How does a small helical protein hold on to a site that combines exposed aromatic rings with polar loops? The rings offer oily surface to bury, while any backbone group covered along the way needs a hydrogen-bond partner to replace water. Here the target is a DUF192 domain-containing protein from Tindallia, and the binder is a 72-residue minibinder.

Target sequence: MVVKEAKSFFQRFIGLMWKKGMNFEGLLFRNCAAVHTCFMKFTICIMFLDENDKVLDYQILKPWKVSKIVEGTKHILETQWQEEKAKEIVGQVIQMEVC

Starting binder: QLYNQRSLAAEILRNPDSESSVREVERMRREFKREAREEPEDPEDVRGGRAFLQWLLDYVRRRRRRRRRRRQ

Predicted starting complex, target first:
């Protein structure tokens, strides 16, 4: 899948706050284990990744919420996937192309 | 940890009435201000982040007041 990585301090801080949606399949946060959805305008599907980009769990998160804690999380991938797709990917390694 | 402000904000929101919450938000604001001076970024992101941090500070202060009133 093609993802955008939040690398800069400000990209990581802002994330998707105030955005109307995504023009890419996912927003990747390396070295990040938790997120919030304050000031978001849409629901996201959070993928919790280990150090090898294996999916440990997922969470559908509406605006104005805080993500759960998933032990072993090293990276977070924010998507607009539906729950059925996210469930299929748990336990798999995601192959990502960073644009 | 190294530039883990995203996770820190989430942790503060998870436990906003902790004894350290105000100090943690104030530290985040100082770091944000320093980063904004040293890295020229999109002005909208700087303005948005400043607004978020002010909102977060007000929120944790309100939550601490509610906690104190409930314990009386």
């Amino acid at each position: 899948m093609v993802v955008k990585e939040a690398k800069s301090f400000f990209q990581r801080f802002i994330g998707l706050m105030w955005k109307k949606g995504m023009n890419f399949e996912g927003l990747l946060f390396r070295n990040c284990a938790a997120v919030h959805t304050c000031f978001m305008k849409f629901t996201i599907c959070i993928m919790f990744l280990d150090e090898n980009d294996k999916v440990l769990d997922y969470q559908i998160l509406k605006p104005w919420k805080v993500s759960k804690i998933v032990e072993g999380t090293k990276h977070i991938l924010e998507t607009q996937w539906q729950e059925e797709k996210a469930k299929e990917i748990v336990g798999q390694v995601i192959q990502m192309e960073v644009c | 940890q190294l530039y883990n402000q995203r996770s820190l904000a989430a942790e503060i929101l998870r436990n906003p009435d902790s004894e350290s919450s105000v100090r943690e938000v104030e530290r985040m604001r100082r770091e944000f201000k320093r980063e904004a001076r040293e890295e020229p970024e999109d002005p909208e992101d700087v303005r948005g982040g400043r607004a978020f941090l002010q909102w977060l500070l007000d929120y944790v202060r309100r939550r601490r007041r509610r906690r104190r009133r409930r314990r009386q």

All structures and binding outcomes here are computed, and none has been measured. Each mutant is compared with the template, the best design up to that point. Edits always name binder residues.

## Mutant 1

Will Phe32Met/Glu35Leu let the binder engage the target more strongly?

Prediction: No, less strongly. On the binder's second helix, Phe32 rests against the target's Phe9, Phe10 and Phe13. Met32 loses Phe13, and Leu35 keeps only Phe9 where Glu35 also reached Phe10. Both new side chains are hydrophobic, but they appear to cover this aromatic cluster less fully.

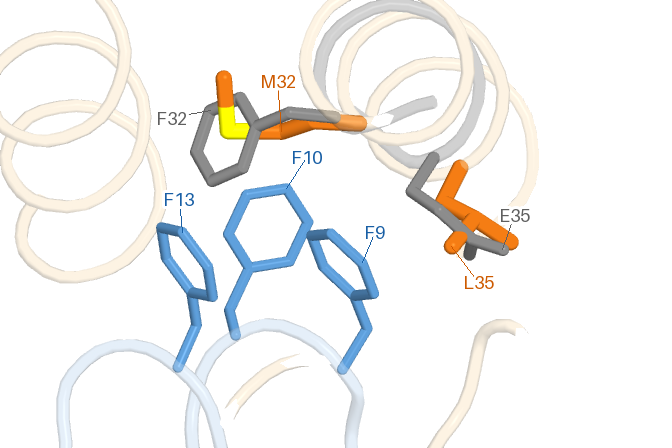
Phe32Met/Glu35Leu beside the target's Phe9, Phe10 and Phe13, with old side chains gray, new ones orange and target residues blue. The close-ups each come from a single predicted structure, whose polar contacts are dashed; a bond that most other predictions lack is treated as absent in the text.

## Mutant 2

Does Phe32Trp/Ala36Gln weaken the predicted interaction?

Prediction: Yes, it weakens it. Trp32 meets the same three target phenylalanines, and Gln36 still touches Phe10, so the contacts do not explain the loss. Two larger side chains may crowd the second helix.

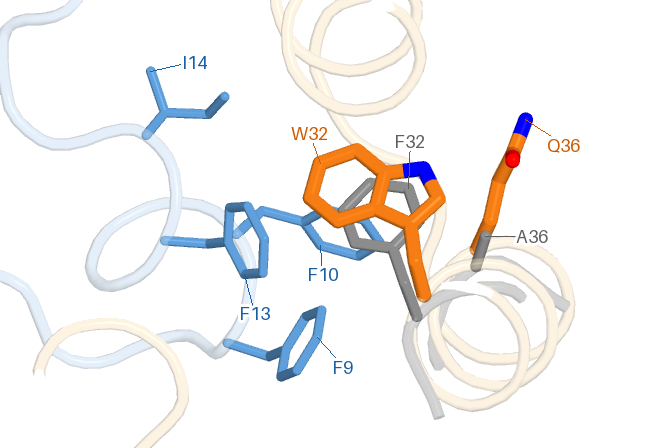
Phe32Trp/Ala36Gln with the target's Phe9, Phe10, Phe13 and Ile14.

## Mutant 3

Is Gln5Leu/Asp45Glu a neutral change for binding?

Prediction: Yes, roughly neutral, and the template stays. Leu5, on the first helix, takes over glutamine's contacts with the target's Phe9 and Phe13. On the third helix, Glu45 only grazes the target's Ile14, which Asp45 lay against. A small gain and a small loss could be cancelling.

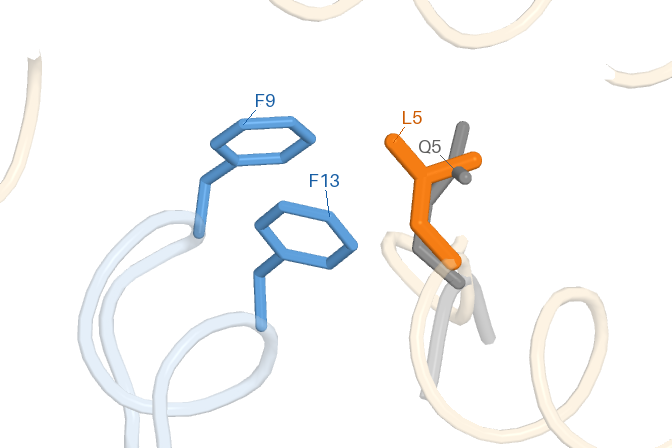
Gln5Leu next to the target's Phe9 and Phe13.

## Mutant 4

True or false: Arg6Ser/Phe52His would outperform the template.

Prediction: False, it would fall far short, with no reliable bound structure. The binder's Arg6 normally forms a salt bridge with the target's Glu78 and a hydrogen bond to the His36 backbone, both probably beyond serine's reach. Its Phe52 nestles among the target's Phe13, Met17, His36 and Phe39, a mostly oily setting for a polar histidine. Either edit could be responsible.

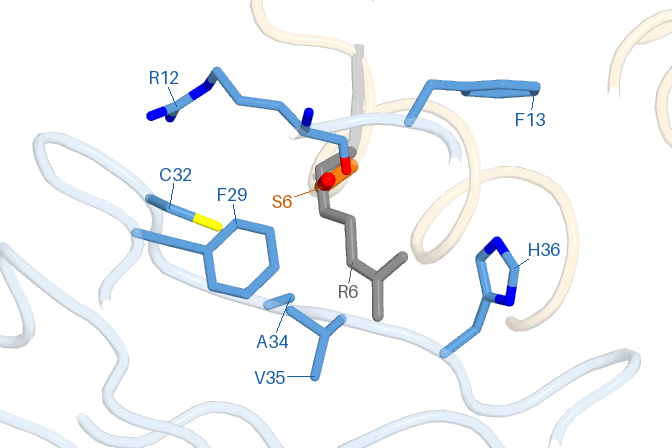
Arg6Ser among target residues including Phe29, Val35 and His36.

## Mutant 5

Will Glu11Asp/Arg14Asn give stronger binding?

Prediction: No, weaker. The first helix's Arg14 hydrogen-bonds to the target's Ser67 backbone and leans on Ile69, whereas the shorter Asn14 meets only Val66. Asp11 gives up a faint touch on the target's Ala34. A new hydrogen bond from binder Asn4 to target Arg12 apparently fails to compensate.

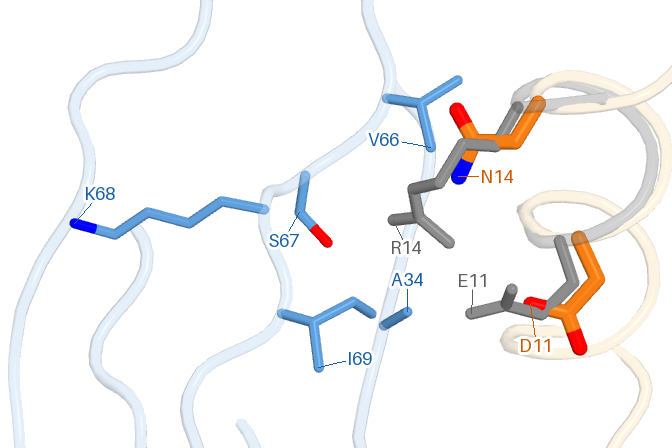
Glu11Asp/Arg14Asn near the target's Ala34, Val66, Ser67 and Ile69.

## Mutant 6

Does Ser7Val/Leu53Glu loosen the binder's predicted hold?

Prediction: Yes, severely, leaving its placement uncertain. Valine lacks the hydroxyl with which the binder's Ser7 can bond to the target's Ala34 backbone. Glutamate puts a charge where the third helix's Leu53 covered the target's Phe13. Both are plausible penalties.

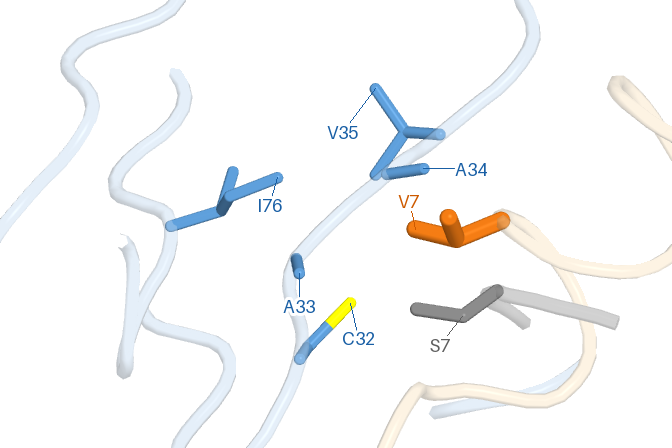
Ser7Val, laid onto the template's pose, near the target's Ala33, Ala34 and Val35.

## Mutant 7

Is Arg6Val/Met28Thr neutral for binding?

Prediction: No, it is highly detrimental. Val6 still lies against the target's Phe29 and Val35 and adds Arg12 and Cys32, but the Glu78 salt bridge and His36 hydrogen bond vanish. The binder's Gln5 and Trp55 also lose some packing. Position 28 hardly meets the target in either form, so arginine's polar links are the likelier loss.

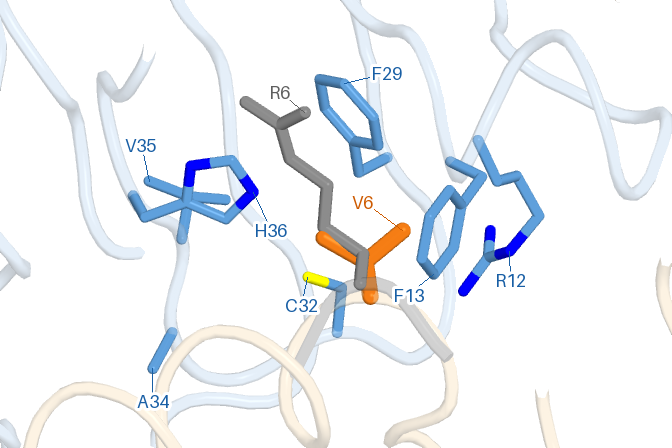
Arg6Val with the target's Arg12, Phe29, Cys32, Val35 and His36.

## Mutant 8

True or false: Ala10Ser/Asp45Ser would bind better than the template.

Prediction: False, the two would about tie, so the template is kept. Ser10 retains alanine's fit against the target's Ala34 and Val35 and adds backbone hydrogen bonds to Val35 and His36. Ser45 only brushes the target's Ile14. The new bonds may merely repay the cost of taking a hydroxyl out of water.

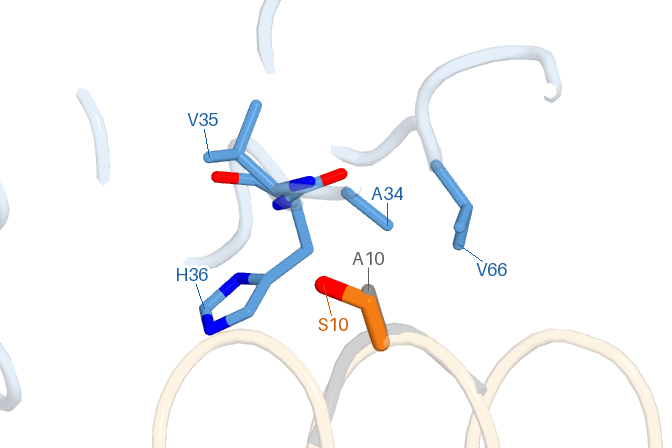
Ala10Ser beside the target's Ala34, Val35 and His36.

## Mutant 9

Will Leu13Thr/Phe32His strengthen the binder's grip?

Prediction: No, it becomes far weaker, and no dependable complex emerges. The binder's Leu13 had covered the target's His36, Cys38 and Val66, and its Phe32 the phenylalanine cluster. Smaller, more polar replacements probably undermine hydrophobic packing on two helices at once.

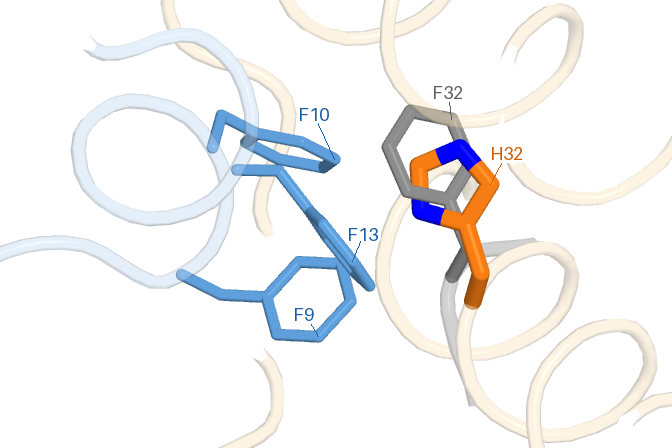
Phe32His facing the target's Phe9, Phe10 and Phe13.

## Mutant 10

Does Glu11Gln/Phe52Arg weaken the modelled interaction?

Prediction: Yes, greatly, and the binding mode becomes unclear. The binder's Glu11 scarcely reaches the target, so suspicion falls on Arg52, which would bring a charge among the target's Phe13, Met17 and Phe39.

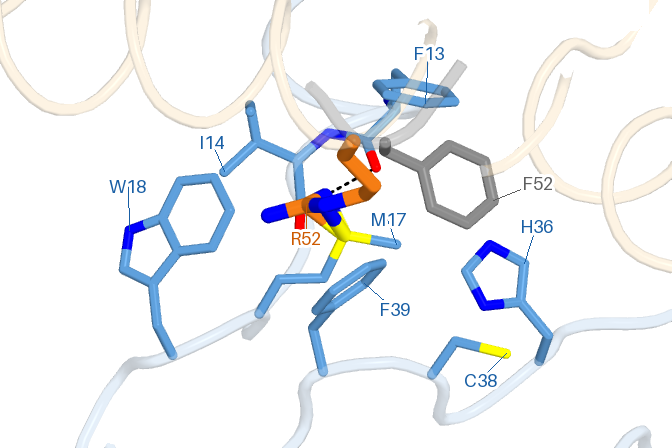
Phe52Arg amid the target's Phe13, Met17, His36 and Phe39.

## Mutant 11

Is Gln5Leu/Glu35Arg a neutral change?

Prediction: No, it is beneficial, and this mutant becomes the template. Leu5 keeps the contacts with the target's Phe9 and Phe13, Arg35 keeps those with Phe9 and Phe10, and the binder's Arg6 now also meets Phe13. Leucine suits an oily surface, and arginine can lay its positive charge against aromatic rings. The tie in mutant 3, which also had Leu5, hints that Arg35 matters, but neither edit is tested alone.

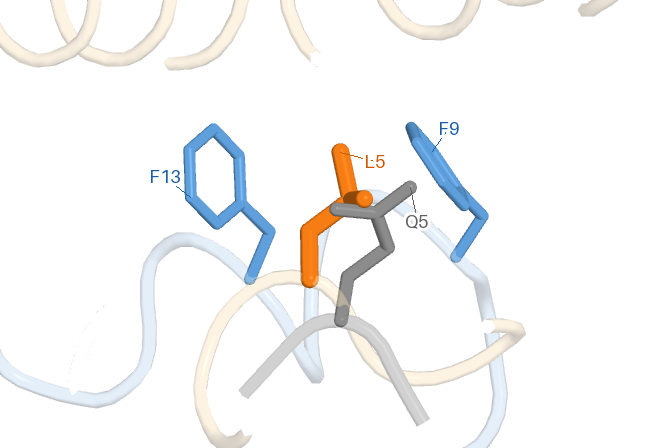
Gln5Leu against the target's Phe9 and Phe13.

## Mutant 12

True or false: Glu41Ile/Leu53Phe would outperform the template.

Prediction: True, it would, and both edits are carried forward. Ile41, in a binder loop, replaces a charged neighbour of the target's Phe10 with an oily one, while Phe53 offers a ring to the target's Phe13. The binder's Asn4 gains a hydrogen bond to target Arg12, and its Glu44 packs against target Trp18 and pairs with Lys19. Binder Phe32 lets go of Phe9, and Ala36 eases away from Phe10. Better burial of the rings and the new polar links may both contribute.

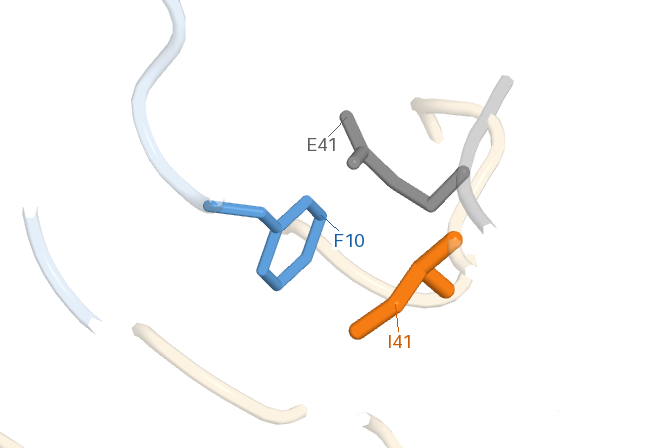
Glu41Ile beside the target's Phe10.

## Mutant 13

Will Phe32Glu/Ala36Val let the binder hold the target more tightly?

Prediction: No, far less tightly, with no trustworthy arrangement of the pair. Glu32 would press a carboxylate against the target's Phe10 and Phe13, the likely problem. Val36 adds bulk where alanine only skimmed Phe10, and may also disturb the helix.

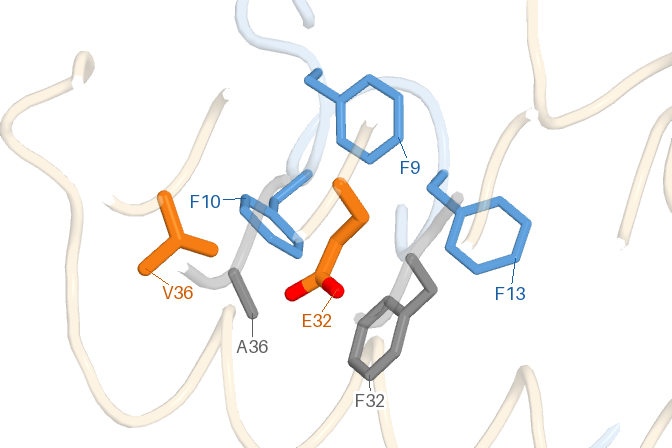
Phe32Glu/Ala36Val by the target's Phe9, Phe10 and Phe13.

## Mutant 14

Does Ala10Phe/Glu31Tyr weaken predicted binding?

Prediction: Yes, drastically, and the binder finds no convincing position. Its Ala10 sits close against the target's Ala34 and Val35, where serine fitted but a ring probably cannot. The effect of Tyr31, replacing a glutamate beside the target's Phe9, cannot be separated out.

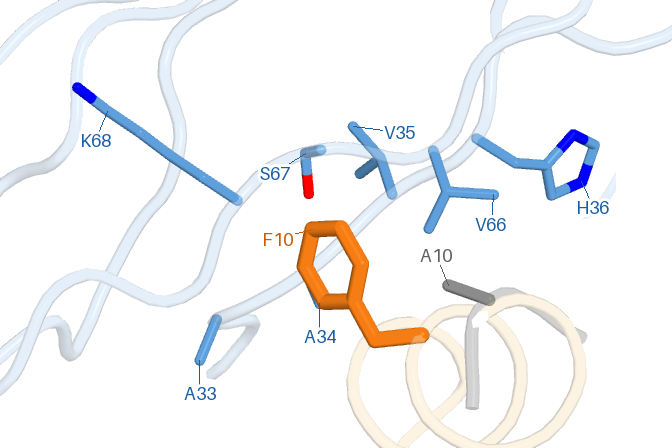
Ala10Phe, laid onto the template's pose, near the target's Ala34, Val35 and His36.

## Mutant 15

Is Phe32Ser/Glu39Leu neutral for binding?

Prediction: No, it is very detrimental. Ser32 makes only glancing contact with the target's phenylalanines, and Leu39, in the binder's loop, leaves Phe10. The binder's Tyr3 and Asn4 also lose their hydrogen bonds to the target's Lys7 and Arg12. Emptying the space that the ring filled may shift the wider interface.

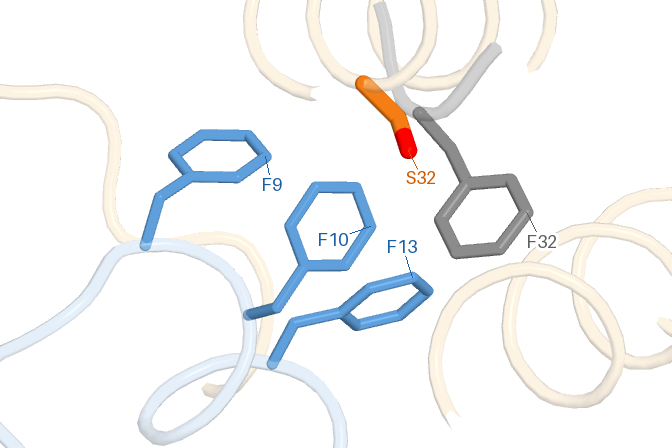
Phe32Ser opposite the target's Phe9, Phe10 and Phe13.

## Mutant 16

True or false: Arg35Gln/Phe53Leu would beat the template in binding.

Prediction: False, it would underperform by a wide margin. Gln35 still meets the target's Phe9 and Phe10, and Leu53 still meets Phe13, but the binder's Tyr3 and Asn4 lose their links to target Lys7 and Arg12. Unchanged partners can hide changed chemistry: glutamine has no positive charge to offer the rings, and leucine cannot stack on them.

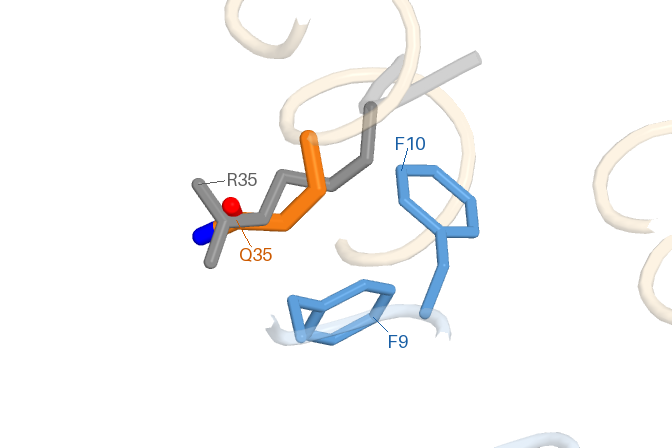
Arg35Gln alongside the target's Phe9 and Phe10.

## Mutant 17

Will Phe32Val/Asp45Gln make the binder engage more strongly?

Prediction: No, much less strongly. Val32 touches all three clustered target phenylalanines, though with less surface than a ring. Gln45 stays on the target's Ile14 but loses the Trp18 hydrogen bond and Lys19 salt bridge that Asp45 makes in this template. The hydrogen bonds from binder Tyr3 and Asn4 go too, so the damage probably has several sources.

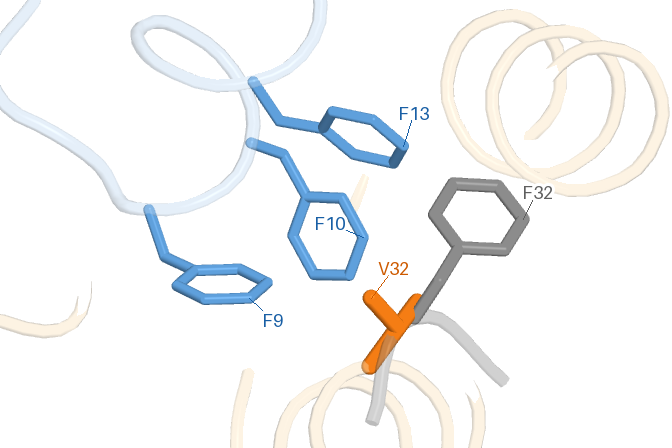
Phe32Val with the target's Phe9, Phe10 and Phe13.

## Mutant 18

Does Gly49Ser/Phe53Leu weaken the modelled interaction?

Prediction: Yes, it does. Ser49, on the third helix, remains only lightly in touch with the target, and Leu53 still meets the target's Phe13. The binder's Tyr3 loses target Lys7 and Arg12, and its Arg14 loses Val66, although Arg6 and Ser7 gain contacts. As in mutant 16, the result is consistent with a preference for a ring at position 53.

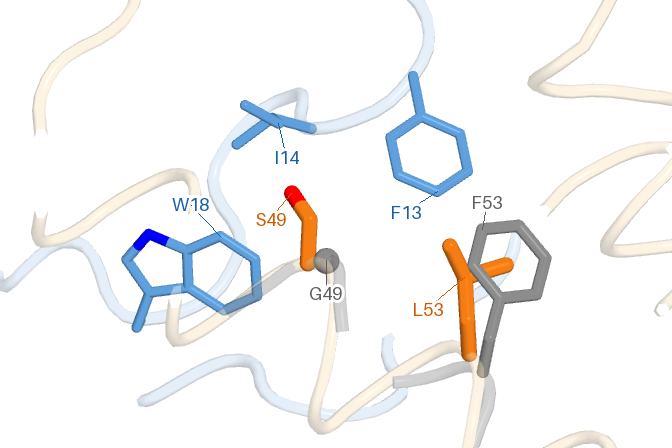
Gly49Ser/Phe53Leu near the target's Phe13, Ile14 and Trp18.

## What does this target want?

The best design is mutant 12, carrying Gln5Leu/Glu35Arg/Glu41Ile/Leu53Phe. It is predicted to bind far better than the starting binder, with a confidently modelled interface.

Final binder: QLYNLRSLAAEILRNPDSESSVREVERMRREFKRRAREEPIDPEDVRGGRAFFQWLLDYVRRRRRRRRRRRQ

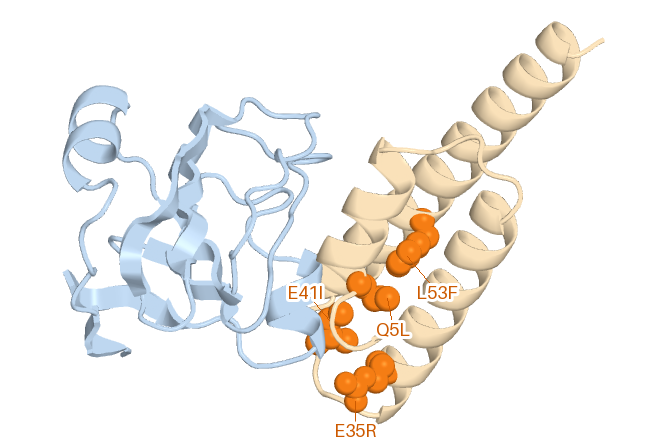
The final complex, with the target pale blue, the binder pale orange and side chains that differ from the start as orange spheres.

Because edits come in pairs, preferences at single positions are inferences. The predictions favor surrounding the target's Phe9, Phe10 and Phe13 with the binder's Leu5, Phe32, Ile41 and Phe53, joined by the long, positive Arg35. Binder Phe52, Trp55 and Leu13 extend the hydrophobic cover towards the target's Phe39, Trp64 and Val66.

They also favor keeping the polar anchors: binder Arg6 to target Glu78 and the His36 backbone, Ser7 to the Ala34 backbone, Arg14 to the Ser67 backbone, and Glu44 and Asp45 to Lys19. Binder position 10 appears to need a small residue, alanine or serine.

The changes to avoid, by these predictions, are polar or charged side chains at binder positions 13, 52 and 53, bulk at 10, and shortening the arginines at 6, 14 and 35. Phe32 is best left alone, since every mutant that replaces it, even with another hydrophobic residue, is predicted to bind worse.